# Designing an antibody Fv against a bacterial ABM domain-containing protein

Target sequence: MAVTLRYVFSIPTAKEGEFTKWLHEEKASLNEQPGLIGGKVYKSIQADSKFNFINVAIWESEEQYRQAYEKHVPRAKARLVELGAEITRGSYQVALEY

Starting Fv: VH: EVQLVESGGGLVQPGGSLRLSCAASGFTLSNSFMHWVRQAPGKGLEWVASISPSDGTTSYADSVKGRFTISADTSKNTAYLQMNSLRAEDTAVYYCAREDFGLSDEIISLGNLDYWGQGTLVTVSS VL: DIQMTQSPSSLSASVGDRVTITCRASQSIYSYLAWYQQKPGKAPKLLIYSASYLQSGVPSRFSGSRSGTDFTLTISSLQPEDFATYYCQQESGNRMTFGQGTKVEIK

A model of the two together, with the target as the first chain:
Amino acid sequence: MAVTLRYVFSIPTAKEGEFTKWLHEEKASLNEQPGLIGGKVYKSIQADSKFNFINVAIWESEEQYRQAYEKHVPRAKARLVELGAEITRGSYQVALEY
Amino acid sequence: EVQLVESGGGLVQPGGSLRLSCAASGFTLSNSFMHWVRQAPGKGLEWVASISPSDGTTSYADSVKGRFTISADTSKNTAYLQMNSLRAEDTAVYYCAREDFGLSDEIISLGNLDYWGQGTLVTVSS
Amino acid sequence: DIQMTQSPSSLSASVGDRVTITCRASQSIYSYLAWYQQKPGKAPKLLIYSASYLQSGVPSRFSGSRSGTDFTLTISSLQPEDFATYYCQQESGNRMTFGQGTKVEIK
């Protein structure tokens, strides 16, 4: 069953450029992951937003997402710490489509 | 339930070697960073070594680099600390500890140690 | 390497008191700081992760906060079981550093 993943990032303003560059580097790895249907990263257009980036991605199954998460996070850990990233995540299914 | 059980401590002479084991149950080592932290008698906590589950990358405190080696055997679900060229200042209780990725929580937590073993005492004395 | 300066080294307080323990990082570590409680003869226990988030099963009287490179652990109403030594810990560059510890005595 398809699942929607939401990540919310708080990235220090001084690190936004480095974070964006890192996202582009990670895109190739993400596109190789079994079960990723697609996703978008949004940047806040509000001034001084604490939560300045959001990623929404759709996966074919929660199990494929779990396997990708467990592989990716340990590899990304040092870079996320260097970027000062504060991250929340959640898993969702569609409740309403319009 | 998550458990970590250290073993292999004991009395050893300066310059000697000892191998510590950390047997894990309730989770798979391939899904966690594993760490060794030591505490000399009456002293604070000192991080010693870490091993990454993704590629086996290791890190060491300067005080032990070149003398200690952390490793993991996923088939036995056990982490190890090989300690060579031991010194009196290596005398401590050695803890193994787990760093989980926070998959079940909404907050991605990194760099914290959520489960610890009970520790094993290493005494380096002539 | 990042130095973690923890203060005070010890304190005495009465049951019900508000207790504050601080750690200062020698450079920015953002929110990558954890707090641990250690009772005599026992392994440390995680209390707070990511500077301000309470570990599951930890009483709500414990809280953490950050202001720049200054981090605070607060016990809002000290209980008899809170007699212990407290440590802060950071992780950066695949290396970890602990504060020197704060011994809390109930009296």

Binder residues carry the prefix H: (heavy chain) or L: (light chain) and are numbered sequentially along each chain. Residues without a prefix belong to the target.

The site has a helical part, from about Arg66 to Glu82, which turns through Gly84 and Ala85 into a strand running from Glu86 to Arg89. At the start, CDR-H3 pairs with the strand through backbone hydrogen bonds and lays hydrophobic side chains against the helical face. H:Glu99 and L:Glu91 form salt bridges with Lys77, while CDR-L1 covers the turn and nearby Pro12.

All structures and outcomes here are a model's predictions, plausible but untested by experiment. Each design mutates the baseline, the best sequence so far, and is compared with it.

## CDR-H3 and the rim of the site

Design 1 combines H:S54N and H:F101N, which I read as a large loss for predicted binding. H:Ser54 only grazes Pro74 and Arg75, whereas H:Phe101 rests on Val73 and Pro74 and hydrogen bonds to Tyr69 through its backbone. Losing that ring may matter here, but the mutant has no reliable pose to inspect.

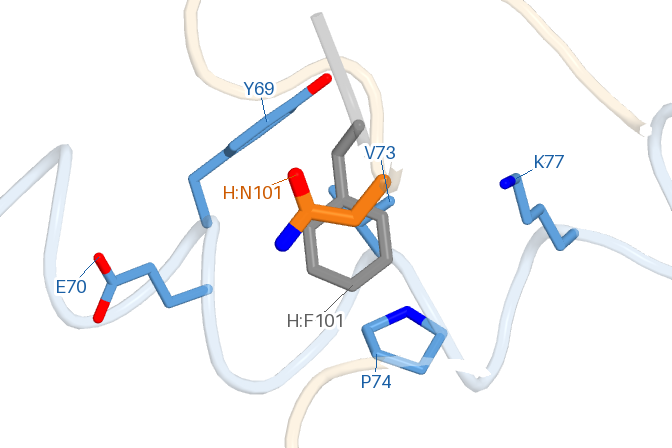
H:F101N near Tyr69, Val73 and Pro74, with the old side chain gray, the new one orange and target residues blue. The close-ups each come from a single predicted structure, whose polar contacts are dashed; the description keeps to bonds found in a majority of the models.

In design 2, H:D105N with L:Y30D is predicted to hinder binding severely. H:Asp105 merely brushes Arg89, but L:Tyr30 covers Pro12 and Gly84, a surface that a short, charged aspartate would probably suit poorly. The model cannot place this variant with confidence.

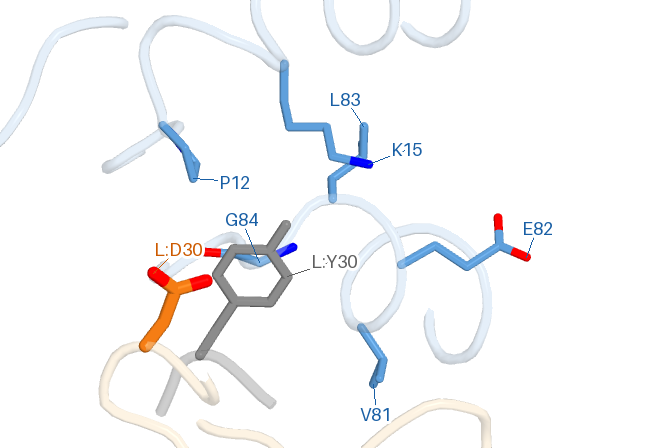
L:Y30D near Pro12 and Gly84.

With H:G102K and H:G111R, design 3, the modelled interaction suffers greatly. The glycines lie close to Tyr69 and Arg89, and to Lys77, respectively. No dependable pose emerges; long cations may crowd the loop or repel these basic neighbours.

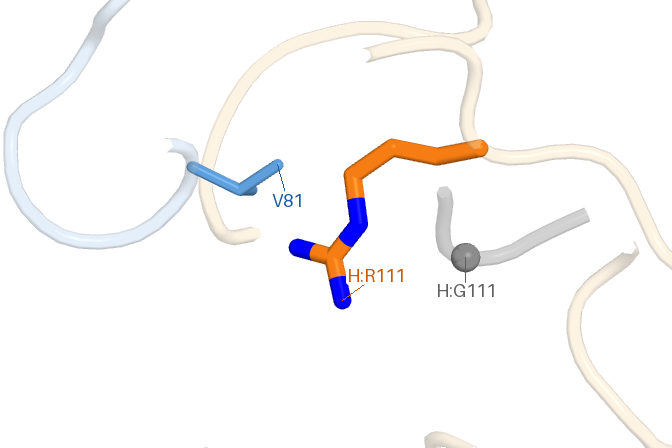
H:G111R near Val81.

Design 4 carries H:P53L, H:S54G and L:Y30Q, and its predicted affinity is badly compromised. It replaces the proline that rests on Pro74, the serine beside it and the ring over Pro12 and Gly84. Without a trustworthy pose, their effects cannot be separated.

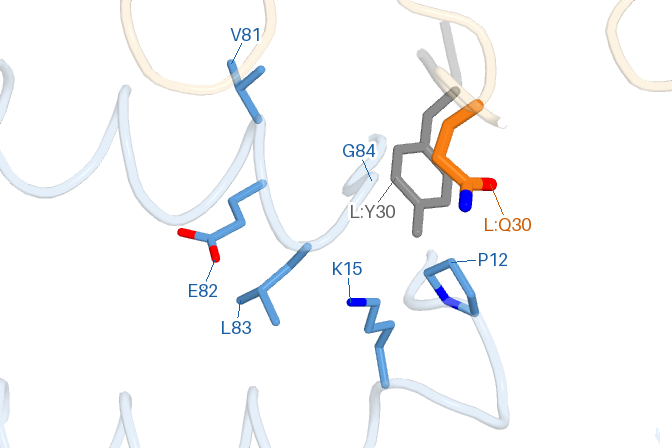
L:Y30Q near Pro12 and Gly84.

The computed affinity of design 5, with H:N31S, H:G102S and L:Y30F, comes out behind the baseline. L:Phe30 still covers Pro12 and Gly84 and adds Leu83, while both new serines make only glancing contact. H:Leu110 shifts from Lys77 to Val81, and H:Phe101 picks up Lys77. These contacts do not clearly explain the decline.

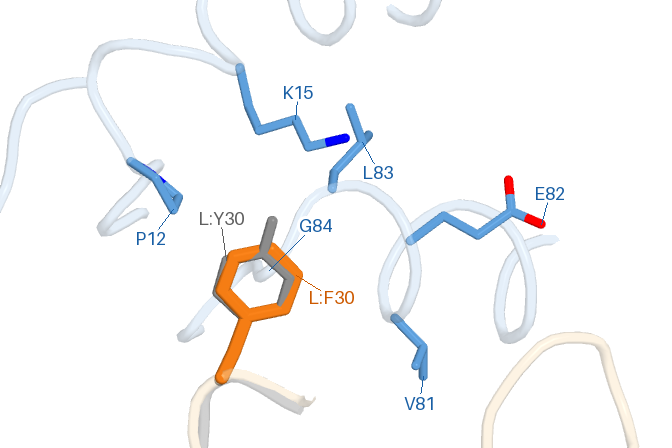
L:Y30F near Pro12, Leu83 and Gly84.

Bearing H:S54D, H:G111N, L:Y32L and L:N94A, design 6 is expected to bind far less strongly. Of the original residues, only L:Tyr32 is well engaged, lying on Val81 and Gly84 and hydrogen bonding to the backbone of Leu80 and Ala85. The variant has no confident placement, so the cause stays open. The starting sequence remains the baseline.

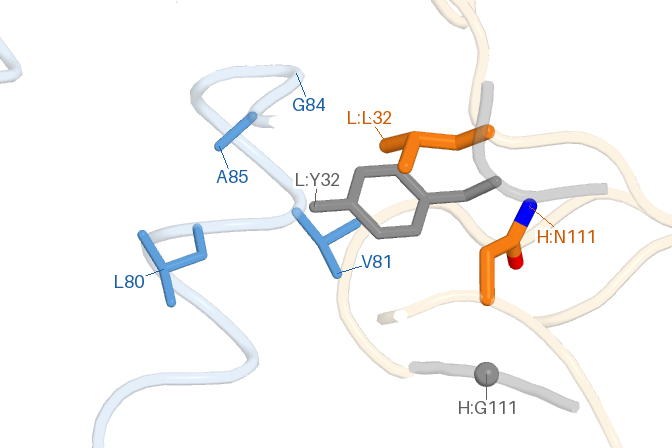
L:Y32L and H:G111N with Leu80, Val81, Gly84 and Ala85.

## The helical face and its flanks

Design 7 introduces H:F33W, H:S104D and H:L110F, together a gain for predicted binding. H:Trp33 keeps the packing on Pro74 and Lys77 and adds a hydrogen bond to the Pro74 backbone, something a phenyl ring cannot donate. H:Asp104 forms a salt bridge with Arg66, where serine only skimmed Arg89. H:Phe110 extends the coverage of Lys77 and Leu80 to Val81. These additions apparently outweigh losing the H:Phe101 bond to Tyr69 and the H:Ile108 contact with Tyr7. All three mutations enter the baseline.

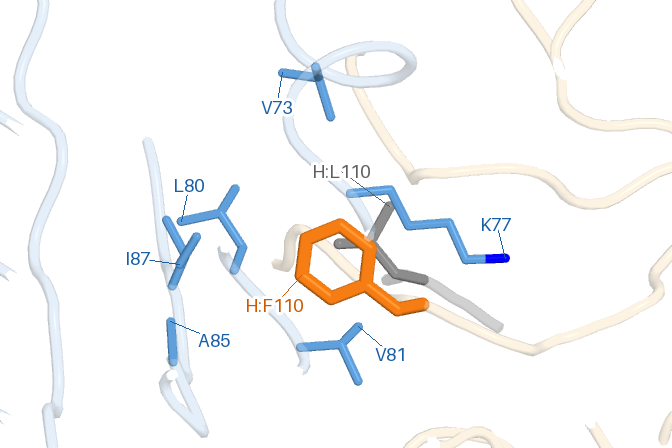
H:L110F with Lys77, Leu80 and Val81.

For design 8, the set H:N31I, L:S31R and L:Y32V is binding-neutral in the model. L:Arg31 gains a salt bridge with Glu86. Meanwhile H:Ile31 touches Glu70 without asparagine's hydrogen bond, and L:Val32 keeps Val81 but gives up Gly84 and the bonds to the target backbone. Gains and losses may cancel, and the baseline stays.

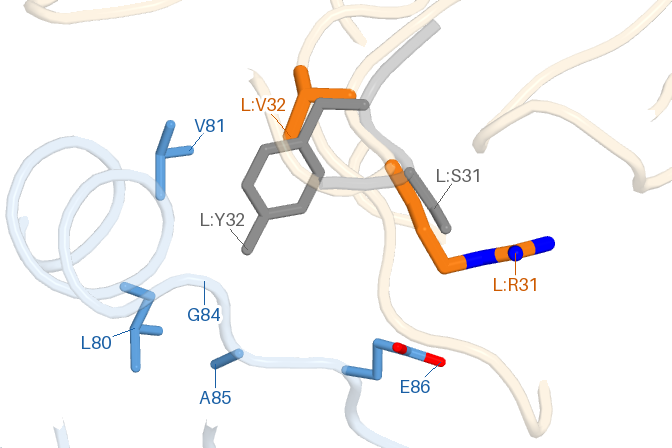
L:Y32V and L:S31R with Val81, Gly84 and Glu86.

In design 9, with H:N31S, H:S52L, H:D105S and L:E91V, the predicted interaction benefits. H:Leu52 lies against Pro74 and Arg75, offering a nonpolar surface where serine hardly reached. H:Ser105 preserves the backbone bond to Arg89. However, H:Ser31 loses the hydrogen bond to Glu70, and L:Val91 loses a salt bridge with Lys77. The new packing may compensate, and H:Glu99 alone may satisfy the lysine, but neither idea is isolated. All four mutations are carried forward.

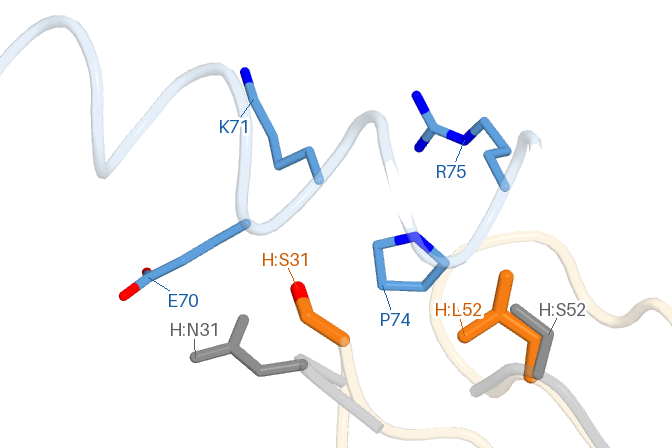
H:N31S and H:S52L with Glu70, Pro74 and Arg75.

## Lys77 and the strand

Design 10 pairs H:E99H with H:I108P, and its predicted affinity is severely compromised. Histidine still touches Lys77, but the salt bridge disappears. Proline still contacts Ile87 and Arg89, but it has no amide hydrogen, and the backbone pairing with Ile87 is lost. The backbone bond from H:Leu103 to Arg89 also passes to H:Gly102. Either mutation could account for the drop.

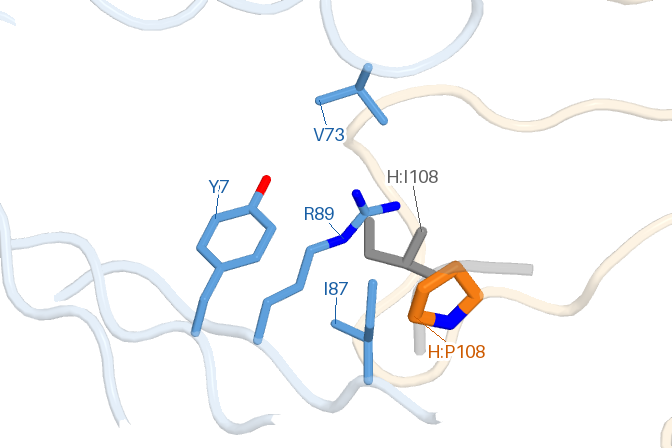
H:I108P with Ile87 and Arg89.

The modelled affinity of design 11, with H:E99Y, H:I107F and L:Y30T, falls far behind the baseline. It removes the acid that pairs with Lys77 and the ring over Pro12 and Gly84, and enlarges a residue that only skirts Ile87 and Thr88. No pose is reliable, though the first two positions have already featured in losses.

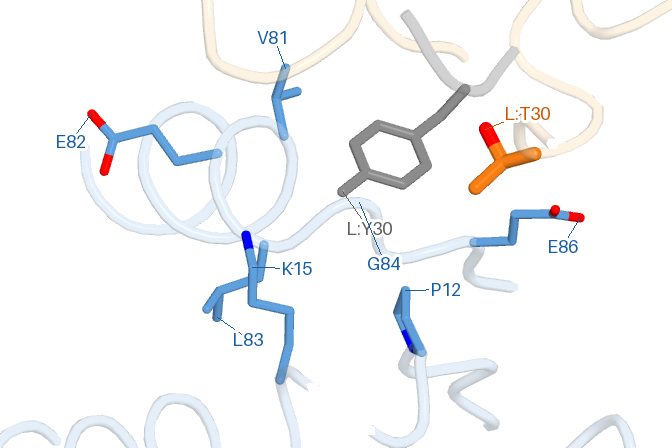
L:Y30T near Pro12 and Gly84.

Carrying H:L52I, H:L103W and H:E106D, design 12 is predicted to bind less strongly. Isoleucine, branched nearer the backbone, retains only slight contact with Pro74 and Arg75. H:Trp103 leaves Glu70 and Val73 for Glu62, Tyr65, Arg66, Tyr69 and Arg89. Both it and H:Asp106 keep their backbone bonds to Arg89. Broader contact need not be better, perhaps because the original packing is sacrificed.

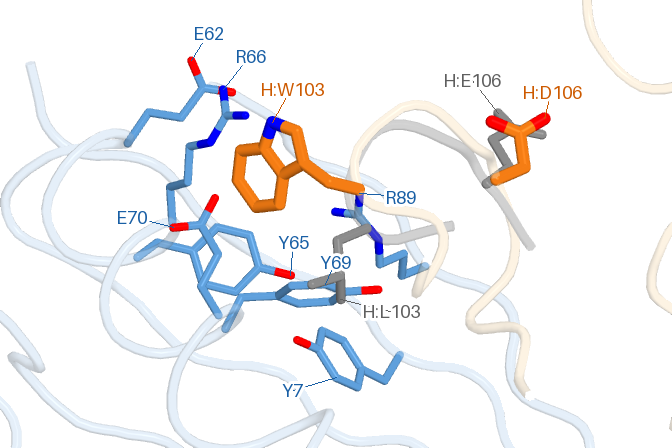
H:L103W and H:E106D with Tyr65, Arg66, Tyr69 and Arg89.

## CDR-L1 and the hydrophobic residues of CDR-H3

Design 13 brings H:L103F, L:S31T and L:Y32S, which I read as a non-event for predicted binding. H:Phe103 stays on Glu70 and Val73, adds Tyr69 and Pro74, and gains a backbone bond to Arg66. L:Thr31 remains marginal at Glu86, while L:Ser32 surrenders nearly all of tyrosine's contacts. The heavy chain may be offsetting the light chain's loss. The baseline is unchanged.

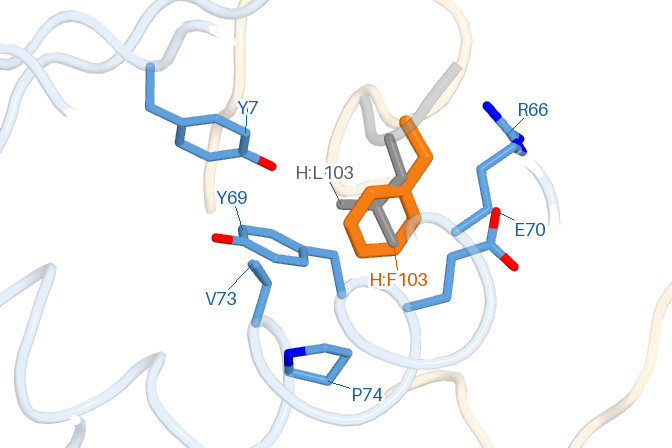
H:L103F with Tyr69, Glu70, Val73 and Pro74.

In design 14, H:F101N with L:Y32F helps binding, as modelled. H:Asn101 largely withdraws from Val73, Pro74 and Lys77, and H:Phe110 now reaches Val73. L:Phe32 keeps Val81 and Gly84 but has no hydroxyl to bond with the target backbone. The contacts, mostly losses, do not explain the gain well. H:F101N also appeared in design 1, so its effect probably depends on the surrounding sequence. Both mutations join the baseline.

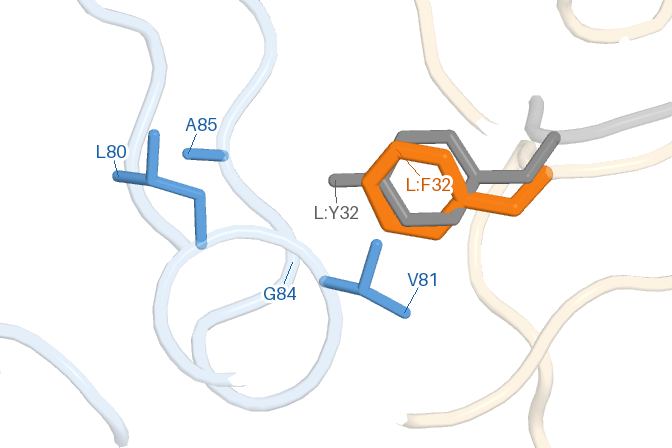
L:Y32F with Leu80, Val81, Gly84 and Ala85.

With H:L103Y, H:E106Y, H:F110L and L:G93H, design 15, the computed interaction suffers greatly. H:Tyr103 hydrogen bonds to Glu62 and lies on Tyr65, Arg66 and Tyr69, abandoning Glu70, Val73 and Pro74. H:Leu110 lets go of Val73 and Leu80. H:Tyr106 preserves the strand pairing, and L:His93 only grazes Glu82. As in design 12, uncovering the Val73 patch is a plausible cost.

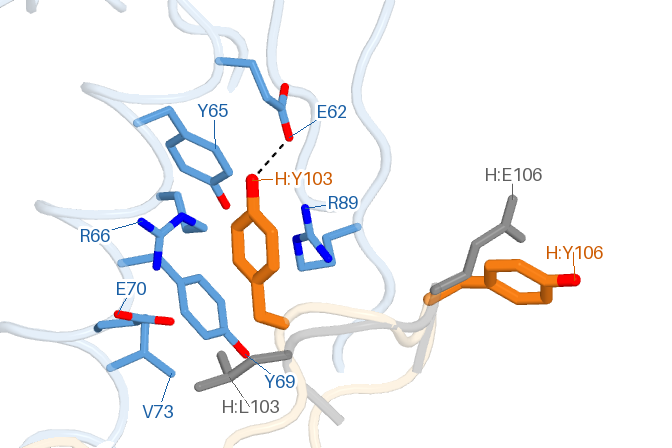
H:L103Y and H:E106Y with Glu62, Tyr69, Val73 and Arg89.

Design 16 tries H:S54N, L:S31N and L:F32Y, and its predicted affinity is essentially unaltered. H:Asn54 bonds to the Glu70 backbone, L:Asn31 bonds to Glu86, and L:Tyr32 restores the bonds to Leu80 and Ala85. These hydrogen bonds may do little more than replace those made with water. The baseline stays.

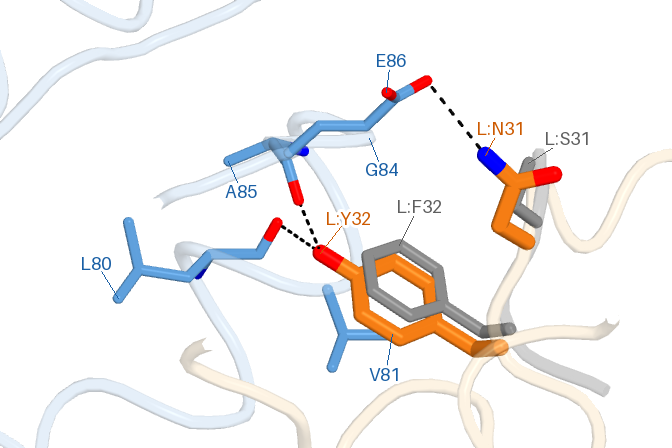
L:F32Y and L:S31N with Leu80, Ala85 and Glu86.

The expected affinity of design 17, with H:S31K and H:F110L, trails the baseline. H:Lys31 adds a salt bridge to the existing contact with Glu70. H:Leu110 holds Lys77, Leu80 and Val81 but no longer reaches Val73. Alongside designs 7 and 15, this suggests that phenylalanine fills the patch better, although the position never changes alone.

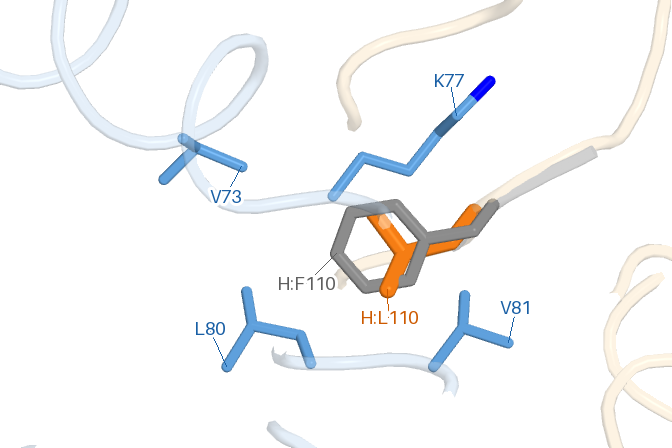
H:F110L with Val73, Lys77, Leu80 and Val81.

Bearing H:E99D, L:Y30Q, L:F32T and L:V91W, design 18 is predicted to bind far less strongly. The shorter H:Asp99 keeps the salt bridge with Lys77 but not the packing, while L:Trp91 now presses against that lysine. L:Gln30 loses Pro12 and L:Thr32 loses Gly84. Removing both CDR-L1 rings may be costly, as may disturbing Lys77.

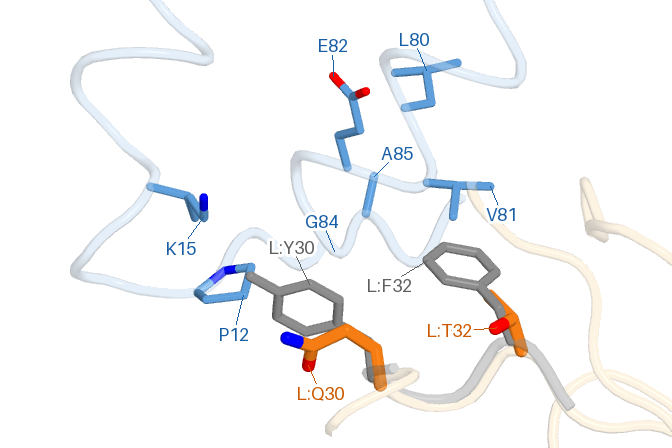
L:Y30Q and L:F32T with Pro12, Val81 and Gly84.

## What the target wants

Design 14 is the best overall, with a confidently modelled interface and much better predicted binding than the starting Fv. It carries H:N31S, H:F33W, H:S52L, H:F101N, H:S104D, H:D105S, H:L110F, L:Y32F and L:E91V.

Final sequence: VH: EVQLVESGGGLVQPGGSLRLSCAASGFTLSSSWMHWVRQAPGKGLEWVASILPSDGTTSYADSVKGRFTISADTSKNTAYLQMNSLRAEDTAVYYCAREDNGLDSEIISFGNLDYWGQGTLVTVSS VL: DIQMTQSPSSLSASVGDRVTITCRASQSIYSFLAWYQQKPGKAPKLLIYSASYLQSGVPSRFSGSRSGTDFTLTISSLQPEDFATYYCQQVSGNRMTFGQGTKVEIK

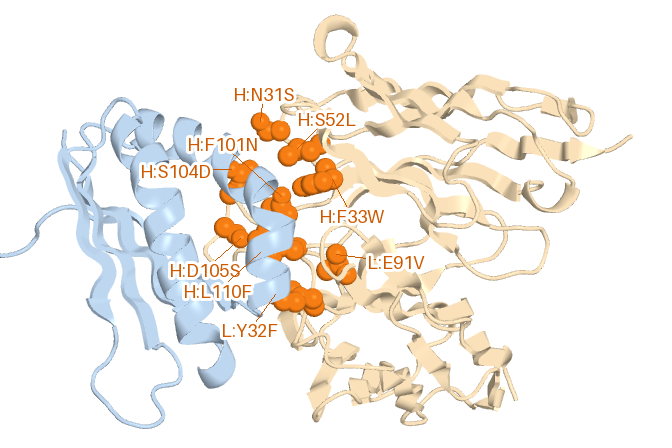
The final complex, with the target pale blue, the binder pale orange and side chains that differ from the start as orange spheres.

On the helical face, the predictions favor well-fitted hydrophobic side chains: H:Trp33 and H:Leu52 around Pro74, H:Phe110 across Val73, Lys77, Leu80 and Val81, and leucine or possibly phenylalanine at H:103 over Val73. They also favor acids opposite two basic residues, H:Glu99 at Lys77 and H:Asp104 at Arg66. Every design replacing H:Glu99 scores far worse, even with aspartate.

Along the strand, the modelled grip comes mainly from backbone hydrogen bonds, with H:103, H:105 and H:106 holding Arg89 and H:Ile108 holding Ile87. At the turn, the predictions favor tyrosine at L:30 over Pro12 and Gly84. L:32 is more forgiving, with phenylalanine in the best design.

Because the mutations come in groups, the warnings are inferences. The predictions argue against proline at H:108, tryptophan or tyrosine at H:103, leucine at H:110, and replacing H:Gly102, H:Gly111 or L:Tyr30. Extra hydrogen bonds or salt bridges to Glu70 and Glu86 bring no net predicted gain in these designs, so covering the nonpolar face and preserving the strand pairing come first.